# Mutants of a minibinder designed against Lmo1456

The target was the bacterial UPF0178 protein Lmo1456.

Target sequence: MECVPQILVDADACPVKAEIKQVAKEFQLEVTFVASFNHYSVNTNGENWIFVDTGKESADMRMMNLAKKGDIIVTQDIGLASILLAKGTFVFSNRGELYREEEMSLMLDIRYRHAKERQQGKYSKGPKAMSDQDRSLFKDRLTTFLQNK

Starting binder sequence: QLSEDQVKRILKVLKAYSKVFKKIKKDLIKAIKEGNDEDIEDYIDELEDFLRRFRYIFYFIKNNPEVFIKVLKNQ

Predicted complex (target, then binder):
């Protein structure tokens, strides 16, 4: 028996929480933000949050336990994404890109090569700031997916 | 409770993790032979991160042992 799908968010580094809430409200989907205890947010008013004590459980493990087939996940963690896709979820990056299960082996390899380039002193910029255009694109991508689901 | 299809897909993820883990291990061994302490620490950090990801898969095996056994026997 499949439940109504929910949106689970890897919230520790997610810059598009407002956008997720806006889209979820439009489609009447429940949103749960999962974060480590040391990332307490004042934006928890009226929001469904789970804070994980990192000494006992990782936020990733909690998301893995909560996620069910058909759920929508938002995370930048390619390792977590690969496992959740295998559980039958739909996984979006923080920029609204849908991870493809058939590409996960390549994406894990690319992640390592980028980390290795930083270790070897090759210059790489830090995380890109989210522009208003980036936020709008995220909303459009998630909305389009939900309309065609 | 995982289905057989989900288990097959998780086993593919394990294979993908194993490939990257082997690359990190190879790079760590090279850094040790070269005495590059900064690289050694960085690769250990990458290995620790990757071991955490293996823990996800082990969690599924521990909690679904009969389905994993069934799928592996049919290979």
């Amino acid at each position: 028996m499949e439940c109504v799908p929910q949106i689970l968010v890897d919230a520790d580094a997610c810059p598009v929480k407002a956008e997720i809430k806006q889209v979820a409200k439009e489609f009447q989907l429940e949103v749960t933000f999962v974060a480590s205890f040391n990332h307490y947010s004042v934006n928890t008013n009226g929001e469904n949050w789970i804070f994980v004590d990192t000494g006992k459980e990782s936020a990733d493990m909690r998301m893995m336990n909560l996620a069910k087939k058909g759920d929508i996940i938002v995370t930048q963690d390619i390792g977590l994404a690969s496992i959740l896709l295998a559980k039958g979820t739909f996984v979006f990056s923080n920029r609204g890109e849908l991870y493809r299960e058939e590409e996960m082996s390549l994406m894990l390899d690319i992640r390592y090569r980028h980390a290795k380039e930083r270790q070897q002193g090759k210059y790489s910029k830090g995380p890109k700031a989210m522009s208003d255009q980036d936020r709008s694109l995220f909303k459009d991508r998630l909305t389009t997916f939900l309309q065609n689901k | 409770q995982l289905s057989e299809d989900q288990v097959k897909r998780i086993l593919k993820v394990l294979k993908a993790y194993s490939k990257v883990f082997k690359k990190i291990k190879k790079d760590l061994i090279k850094a040790i032979k070269e005495g590059n302490d900064e690289d050694i620490e960085d690769y250990i950090d990458e290995l620790e991160d990757f071991l955490r990801r293996f823990r996800y898969i082990f969690y599924f095996i521990k909690n679904n042992p009969e389905v994993f056994i069934k799928v592996l026997k049919n290979q």

Every structure and binding outcome described here came from computation, not from experiment.

## 1. I10→L

I10→L, in the binder's first helix, left predicted affinity essentially unchanged. Isoleucine had only grazed target A86, whereas leucine rested against both I83 and A86. The added hydrophobic contact brought no evident benefit, and the parent sequence was retained.

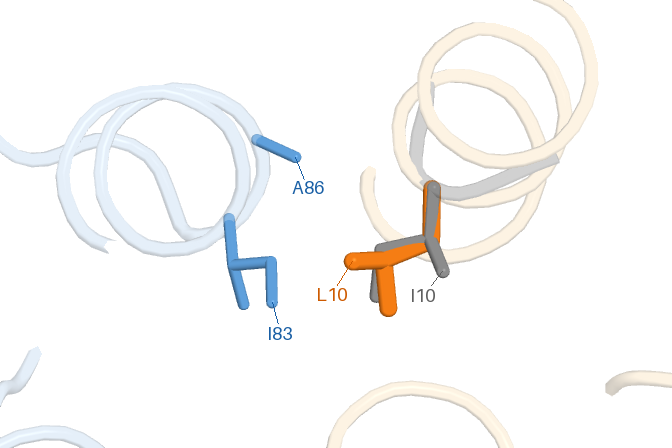
Binder I10→L beside target I83 and A86, with the old side chain in gray, the new one in orange and target residues in blue. Throughout, dashed lines are the polar contacts of just the one model drawn; the text goes by what most predictions agree on, which may be fewer bonds.

## 2. V13→I

The V13→I mutant ranked worse and was discarded. The longer first-helix side chain kept valine's contact with target S82 and reached M104, while binder L2 came to touch target K87. However, binder Y17 lost its hydrogen bond to the backbone of target G79, so the extra bulk may have shifted how the helix sat.

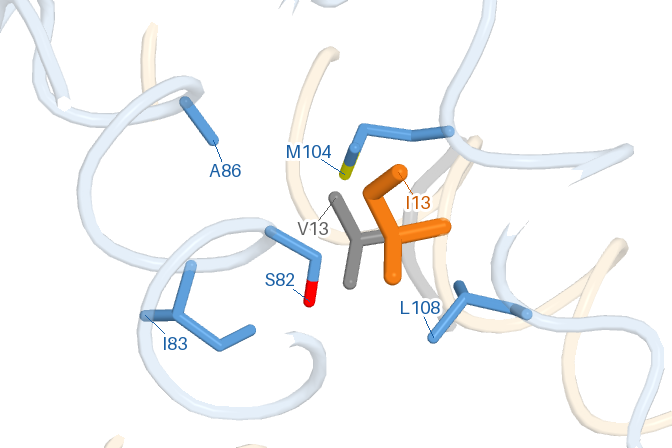
Binder V13→I with target S82, I83, A86, M104 and L108.

## 3. I57→L

Predicted affinity fell with I57→L, and the mutation was not kept. In the second helix, isoleucine had lightly touched target I83, but leucine made no consistent contact with the target. Target M61 also exchanged binder Y59 for Y56 as a partner. Since the two side chains are isomers, shape was the likelier cause than size.

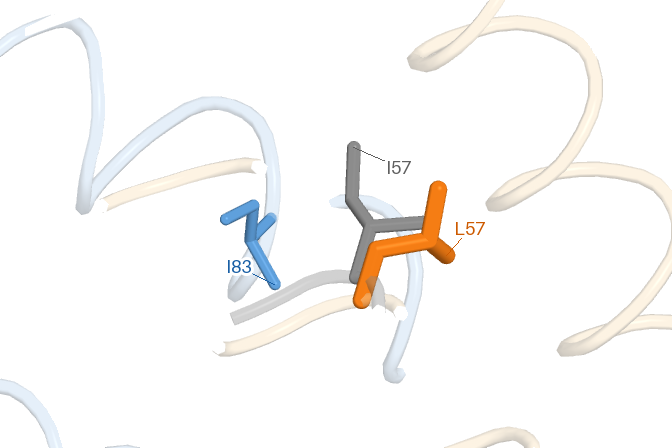
Binder I57→L beside target I83.

## 4. Y17→F

Y17→F ranked better, and this mutant became the parent sequence. The first-helix tyrosine had lain against target G79, I83 and L108, forming hydrogen bonds with S82 and the G79 backbone. Phenylalanine gave up those bonds but preserved the packing. A hydroxyl must shed water to enter a largely nonpolar site, and its bonds here may not have repaid that cost.

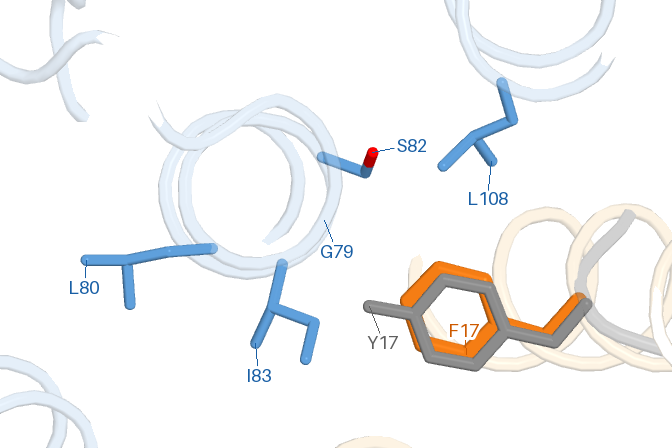
Binder Y17→F with target G79, L80, S82, I83 and L108.

## 5. I10→Q

With I10→Q, the design ranked far worse and was rejected. Isoleucine had scarcely touched target A86, yet the mutant could not be placed on the target with confidence, so no new contacts could be assigned. Because leucine had been tolerated, the position probably needed a hydrophobic side chain, perhaps to support the binder's own fold.

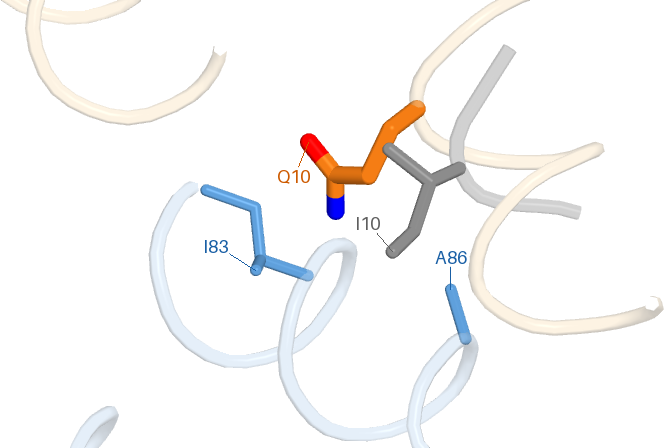
Binder I10→Q near target I83 and A86, with the mutant laid onto the pose of the parent sequence.

## 6. R9→Y

R9→Y gave much lower predicted affinity and was not carried forward. Arginine, in the first helix, had formed a salt bridge with target E101, donated a hydrogen bond to the L85 backbone and leaned on A86. Tyrosine contacted S82, A86 and E101 and bonded to the S82 backbone, but could not supply the charge. Binder Q6 also left target K87 for the A86 backbone, and I10 moved against A86. Losing the salt bridge and displacing Q6 may both have contributed.

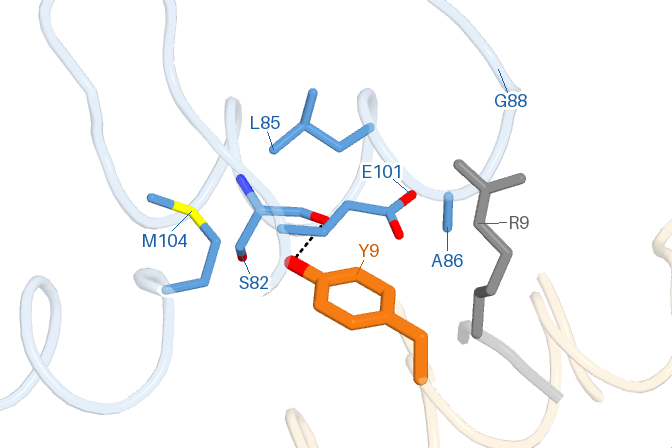
Binder R9→Y with target S82, L85, A86, G88, E101 and M104.

## 7. E46→D

The E46→D mutant ranked about level with the parent sequence, which stayed in place. Glutamate in the second helix had paired with target R111 and lain against Y112; the shorter aspartate only brushed Y112. Binder Y56 also lost its hydrogen bond to target D60, and binder F60 withdrew from target I83 and K87. These losses did not show in the outcome, suggesting that this salt bridge was dispensable.

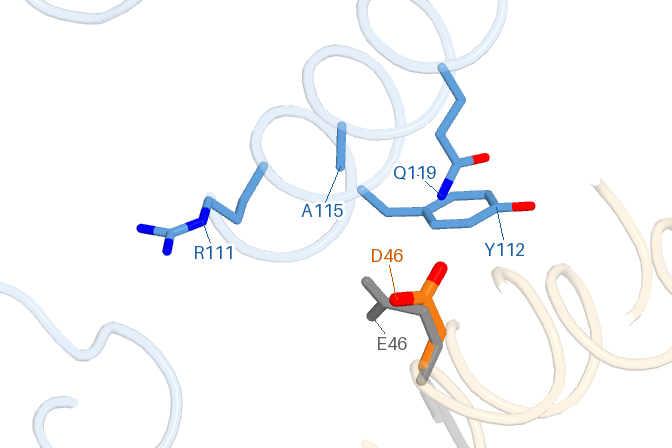
Binder E46→D with target R111, Y112, A115 and Q119.

## 8. F17→L

F17→L ranked worse, so phenylalanine remained. The aromatic ring had spanned target G79, I83 and L108, whereas leucine reached only L108. Leucine was still hydrophobic but covered less of the patch, although that loss alone did not establish the cause.

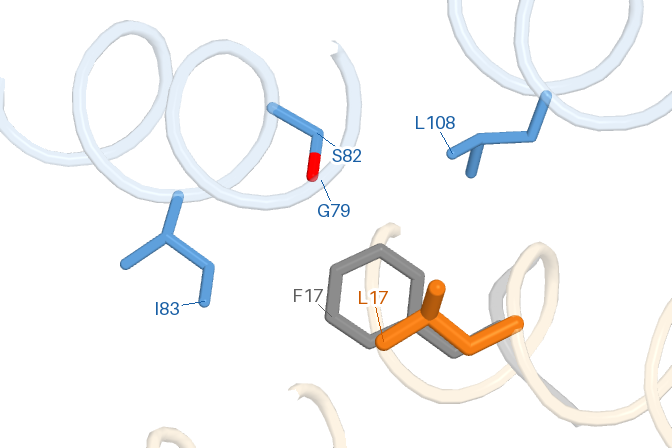
Binder F17→L with target G79, S82, I83 and L108.

## 9. F17→E

Predicted affinity was about the same after F17→E, and the parent sequence was kept. Like leucine, glutamate retained only the contact with target L108. Elsewhere, binder V13 met target I83 and binder E46 formed a hydrogen bond with target Q119. These gains may have compensated, but the contacts did not clearly explain why a charged residue fared better than leucine at this nonpolar site.

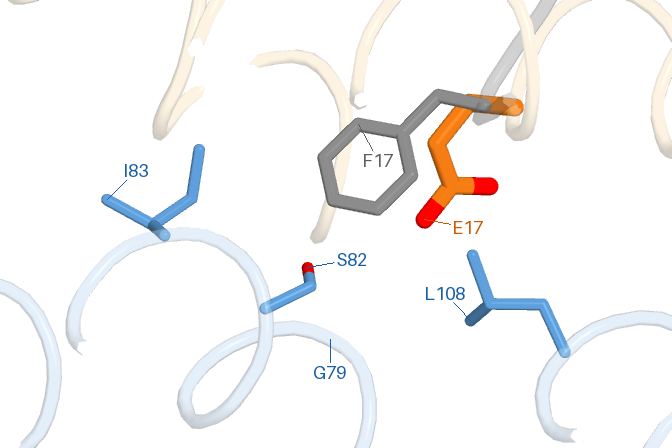
Binder F17→E with target G79, S82, I83 and L108.

## 10. R53→Y

R53→Y raised predicted affinity and was adopted into the parent sequence. The second-helix arginine had formed a salt bridge with target D77 and touched G79. Tyrosine lay against both and made a hydrogen bond to D77, while binder F50 gained contact with target L108. In the starting model, R53 had also been close to target R111, so removing a repulsion between positive charges may have outweighed the lost salt bridge.

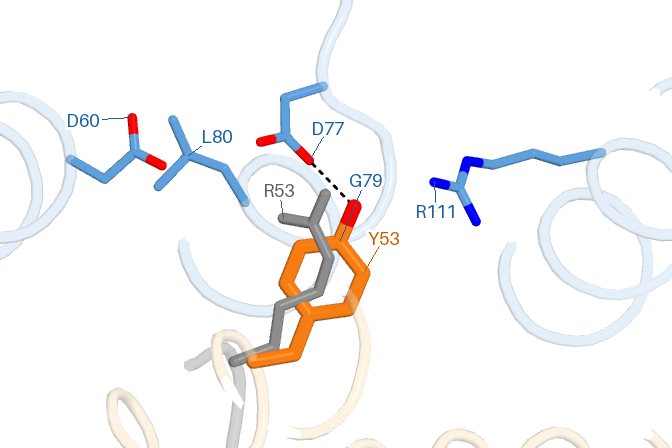
Binder R53→Y with target D60, D77, G79, L80 and R111.

## 11. D42→E

D42→E made no appreciable difference to the ranking and was not retained. Aspartate in the second helix had rested on target Q119, and the longer glutamate instead formed a salt bridge with R118. An ion pair at the margin of an interface competes with water, which may explain the lack of benefit.

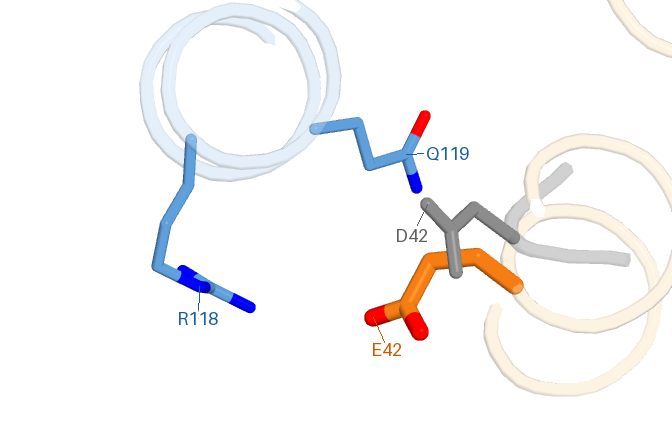
Binder D42→E beside target R118 and Q119.

## 12. D27→S

The D27→S mutant ranked much like the parent sequence and did not replace it. Serine preserved the first-helix aspartate's hydrogen bond to target Y112 but lost the salt bridge to K116. Binder K23 gained contact with Y112 as binder Y43 lost it, and binder Y53 formed a hydrogen bond with target R111. A small polar side chain appeared sufficient here.

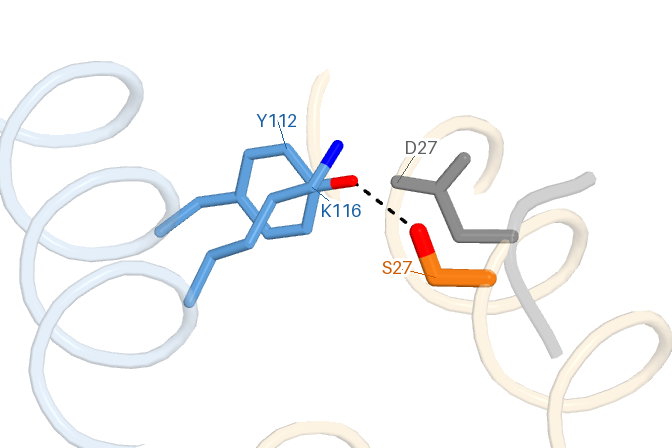
Binder D27→S beside target Y112 and K116.

## 13. I57→V

I57→V had little effect on predicted affinity, and isoleucine was kept. In the current parent sequence, I57 sat against target I83, which valine only skimmed. Binder V13 gained contact with I83, while binder Y56 left target M61, met G79 and took over the D77 hydrogen bond from Y53. Valine and isoleucine both branch at the β-carbon, a shape that may have suited this position better than that of leucine.

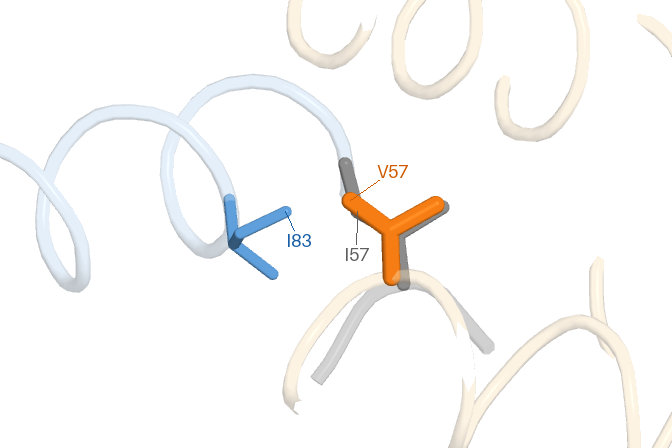
Binder I57→V beside target I83.

## 14. A16→I

The design ranked better with A16→I, which joined the parent sequence. Both side chains extended from the first helix to target S105, and the larger isoleucine may have filled the space more completely. Binder Y53 gained a hydrogen bond to target R111, while binder V20 lost contact with L108. With no new partner for residue 16, the contacts explained the gain only in part.

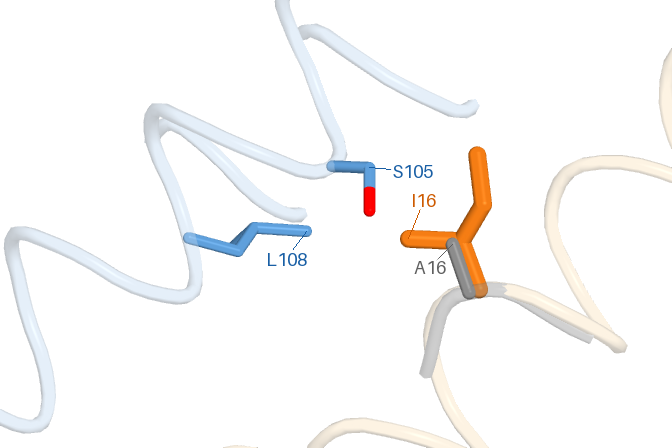
Binder A16→I beside target S105 and L108.

## 15. Q6→L

Predicted affinity dropped sharply with Q6→L, and the mutant was set aside. Glutamine, early in the first helix, had lain along target K87 and hydrogen-bonded to its backbone. Leucine touched A86 and K87 but had no polar group to make that bond. New contacts from binder Y59 to target M64 and binder F60 to target K87 did not compensate, suggesting that the backbone bond was an important anchor.

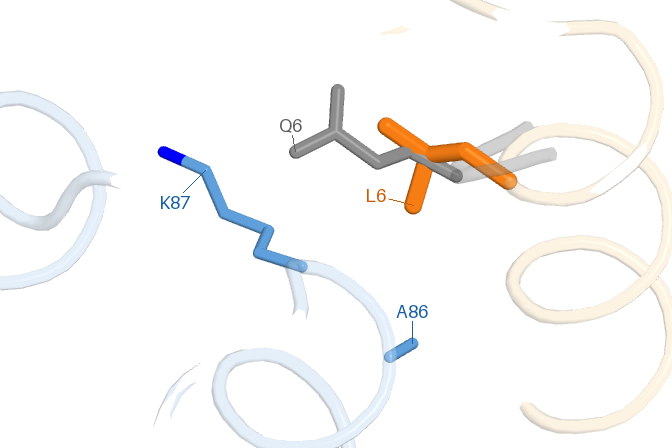
Binder Q6→L beside target A86 and K87.

## 16. D42→L

D42→L left the ranking roughly where it was, so the parent sequence stood. Aspartate by now only grazed target K116, whereas leucine nestled against A115, K116 and Q119. Binder D39 formed a salt bridge with K116, binder E46 met A115 and paired with R118, and binder Y53 lost its bond to target R111. As with glutamate, new contacts at this edge yielded no predicted advantage.

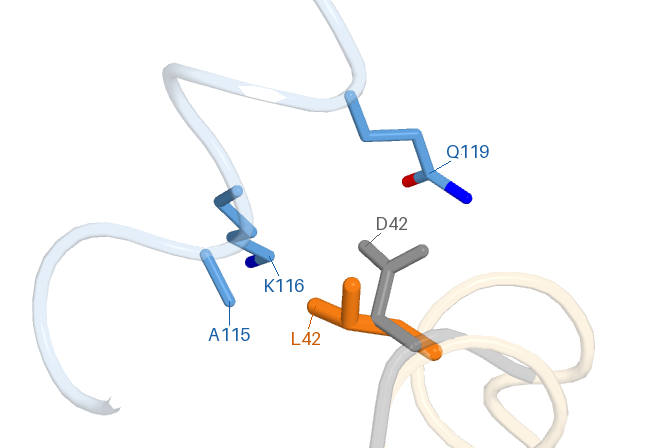
Binder D42→L with target A115, K116 and Q119.

## 17. R9→S

The R9→S mutant ranked worse and was dropped. Serine still touched target A86 but lost both the E101 salt bridge and the hydrogen bond to the L85 backbone; binder F60 gained contact with target K87. Serine and tyrosine differed greatly in size but forfeited the same two interactions, which pointed to a need for arginine's reach and charge.

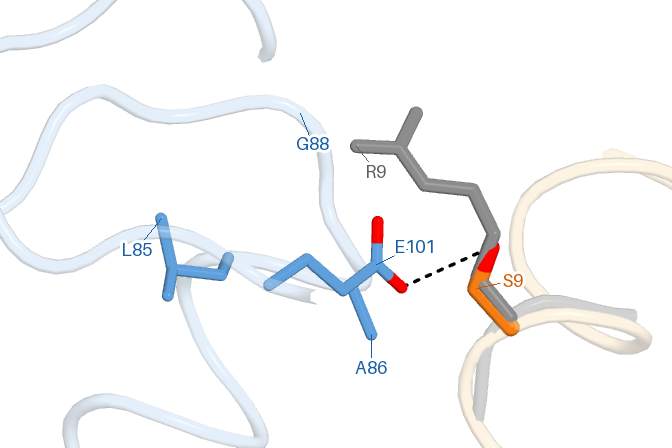
Binder R9→S with target L85, A86, G88 and E101.

## 18. Y53→L

Y53→L gave similar predicted affinity and was not adopted. Tyrosine had contacted target D77 and G79 and hydrogen-bonded to D77 and R111, while leucine kept only the G79 contact. The hydrogen bonds therefore seemed unnecessary, and the earlier gain may have owed more to replacing arginine with an uncharged side chain.

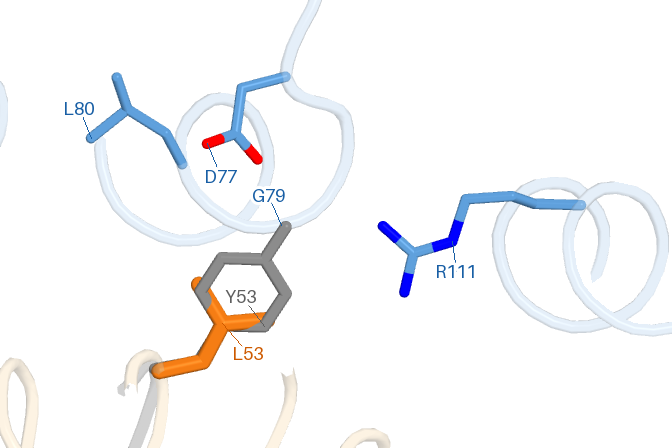
Binder Y53→L with target D77, G79, L80 and R111.

## 19. Q6→E

Q6→E lowered predicted affinity, and glutamine was retained. Glutamate stayed against target K87 but lost the backbone hydrogen bond and formed no salt bridge. Binder Y56 also replaced Y53 at target D77, gaining L80 and leaving M61. Neither glutamate nor leucine has a side-chain donor for a backbone carbonyl, a plausible reason why both ranked below glutamine.

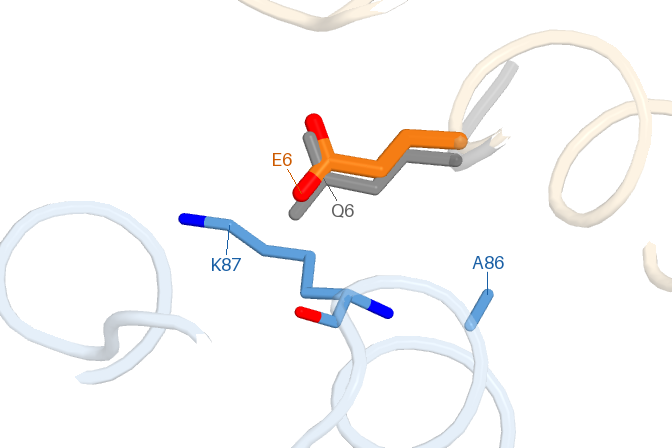
Binder Q6→E beside target A86 and K87.

## Final design

The best design carried A16→I + Y17→F + R53→Y. It ranked far better than the starting binder, and its interface was predicted with confidence.

Final binder sequence: QLSEDQVKRILKVLKIFSKVFKKIKKDLIKAIKEGNDEDIEDYIDELEDFLRYFRYIFYFIKNNPEVFIKVLKNQ

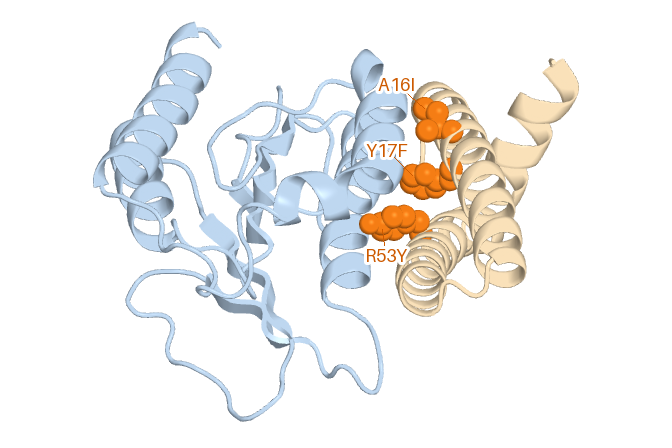
The final complex, with the target in pale blue, the binder in pale orange and the side chains from A16→I + Y17→F + R53→Y as orange spheres.

## What the predictions favored

The predictions favored a largely nonpolar center with specific polar anchors at one end. Those anchors were binder Q6, bonded to the backbone of target K87, and binder R9, engaging target E101 and the L85 backbone. Every replacement tried at either position ranked worse.

In the center, binder F17 covered target G79, S82, I83 and L108 and was preferred to tyrosine or leucine, although the tolerance of glutamate remained unexplained. Isoleucine was favored over alanine at binder position 16, facing target S105. Position 53, near target D77, G79 and R111, suited uncharged tyrosine or leucine. Position 10 accepted isoleucine or leucine, and position 57 isoleucine or valine. Binder Y56, Y59 and F60 together covered target D60, M61, M64, N65 and I83, but were never mutated, so their importance was untested.

The changes to avoid, according to the predictions, were removing the anchors at binder positions 6 and 9, placing glutamine at 10, enlarging V13 to isoleucine, using leucine at 17 or 57, and restoring arginine at 53. Positions 27, 42 and 46 tolerated the substitutions tried, and gaining or losing their salt bridges made little difference to predicted affinity.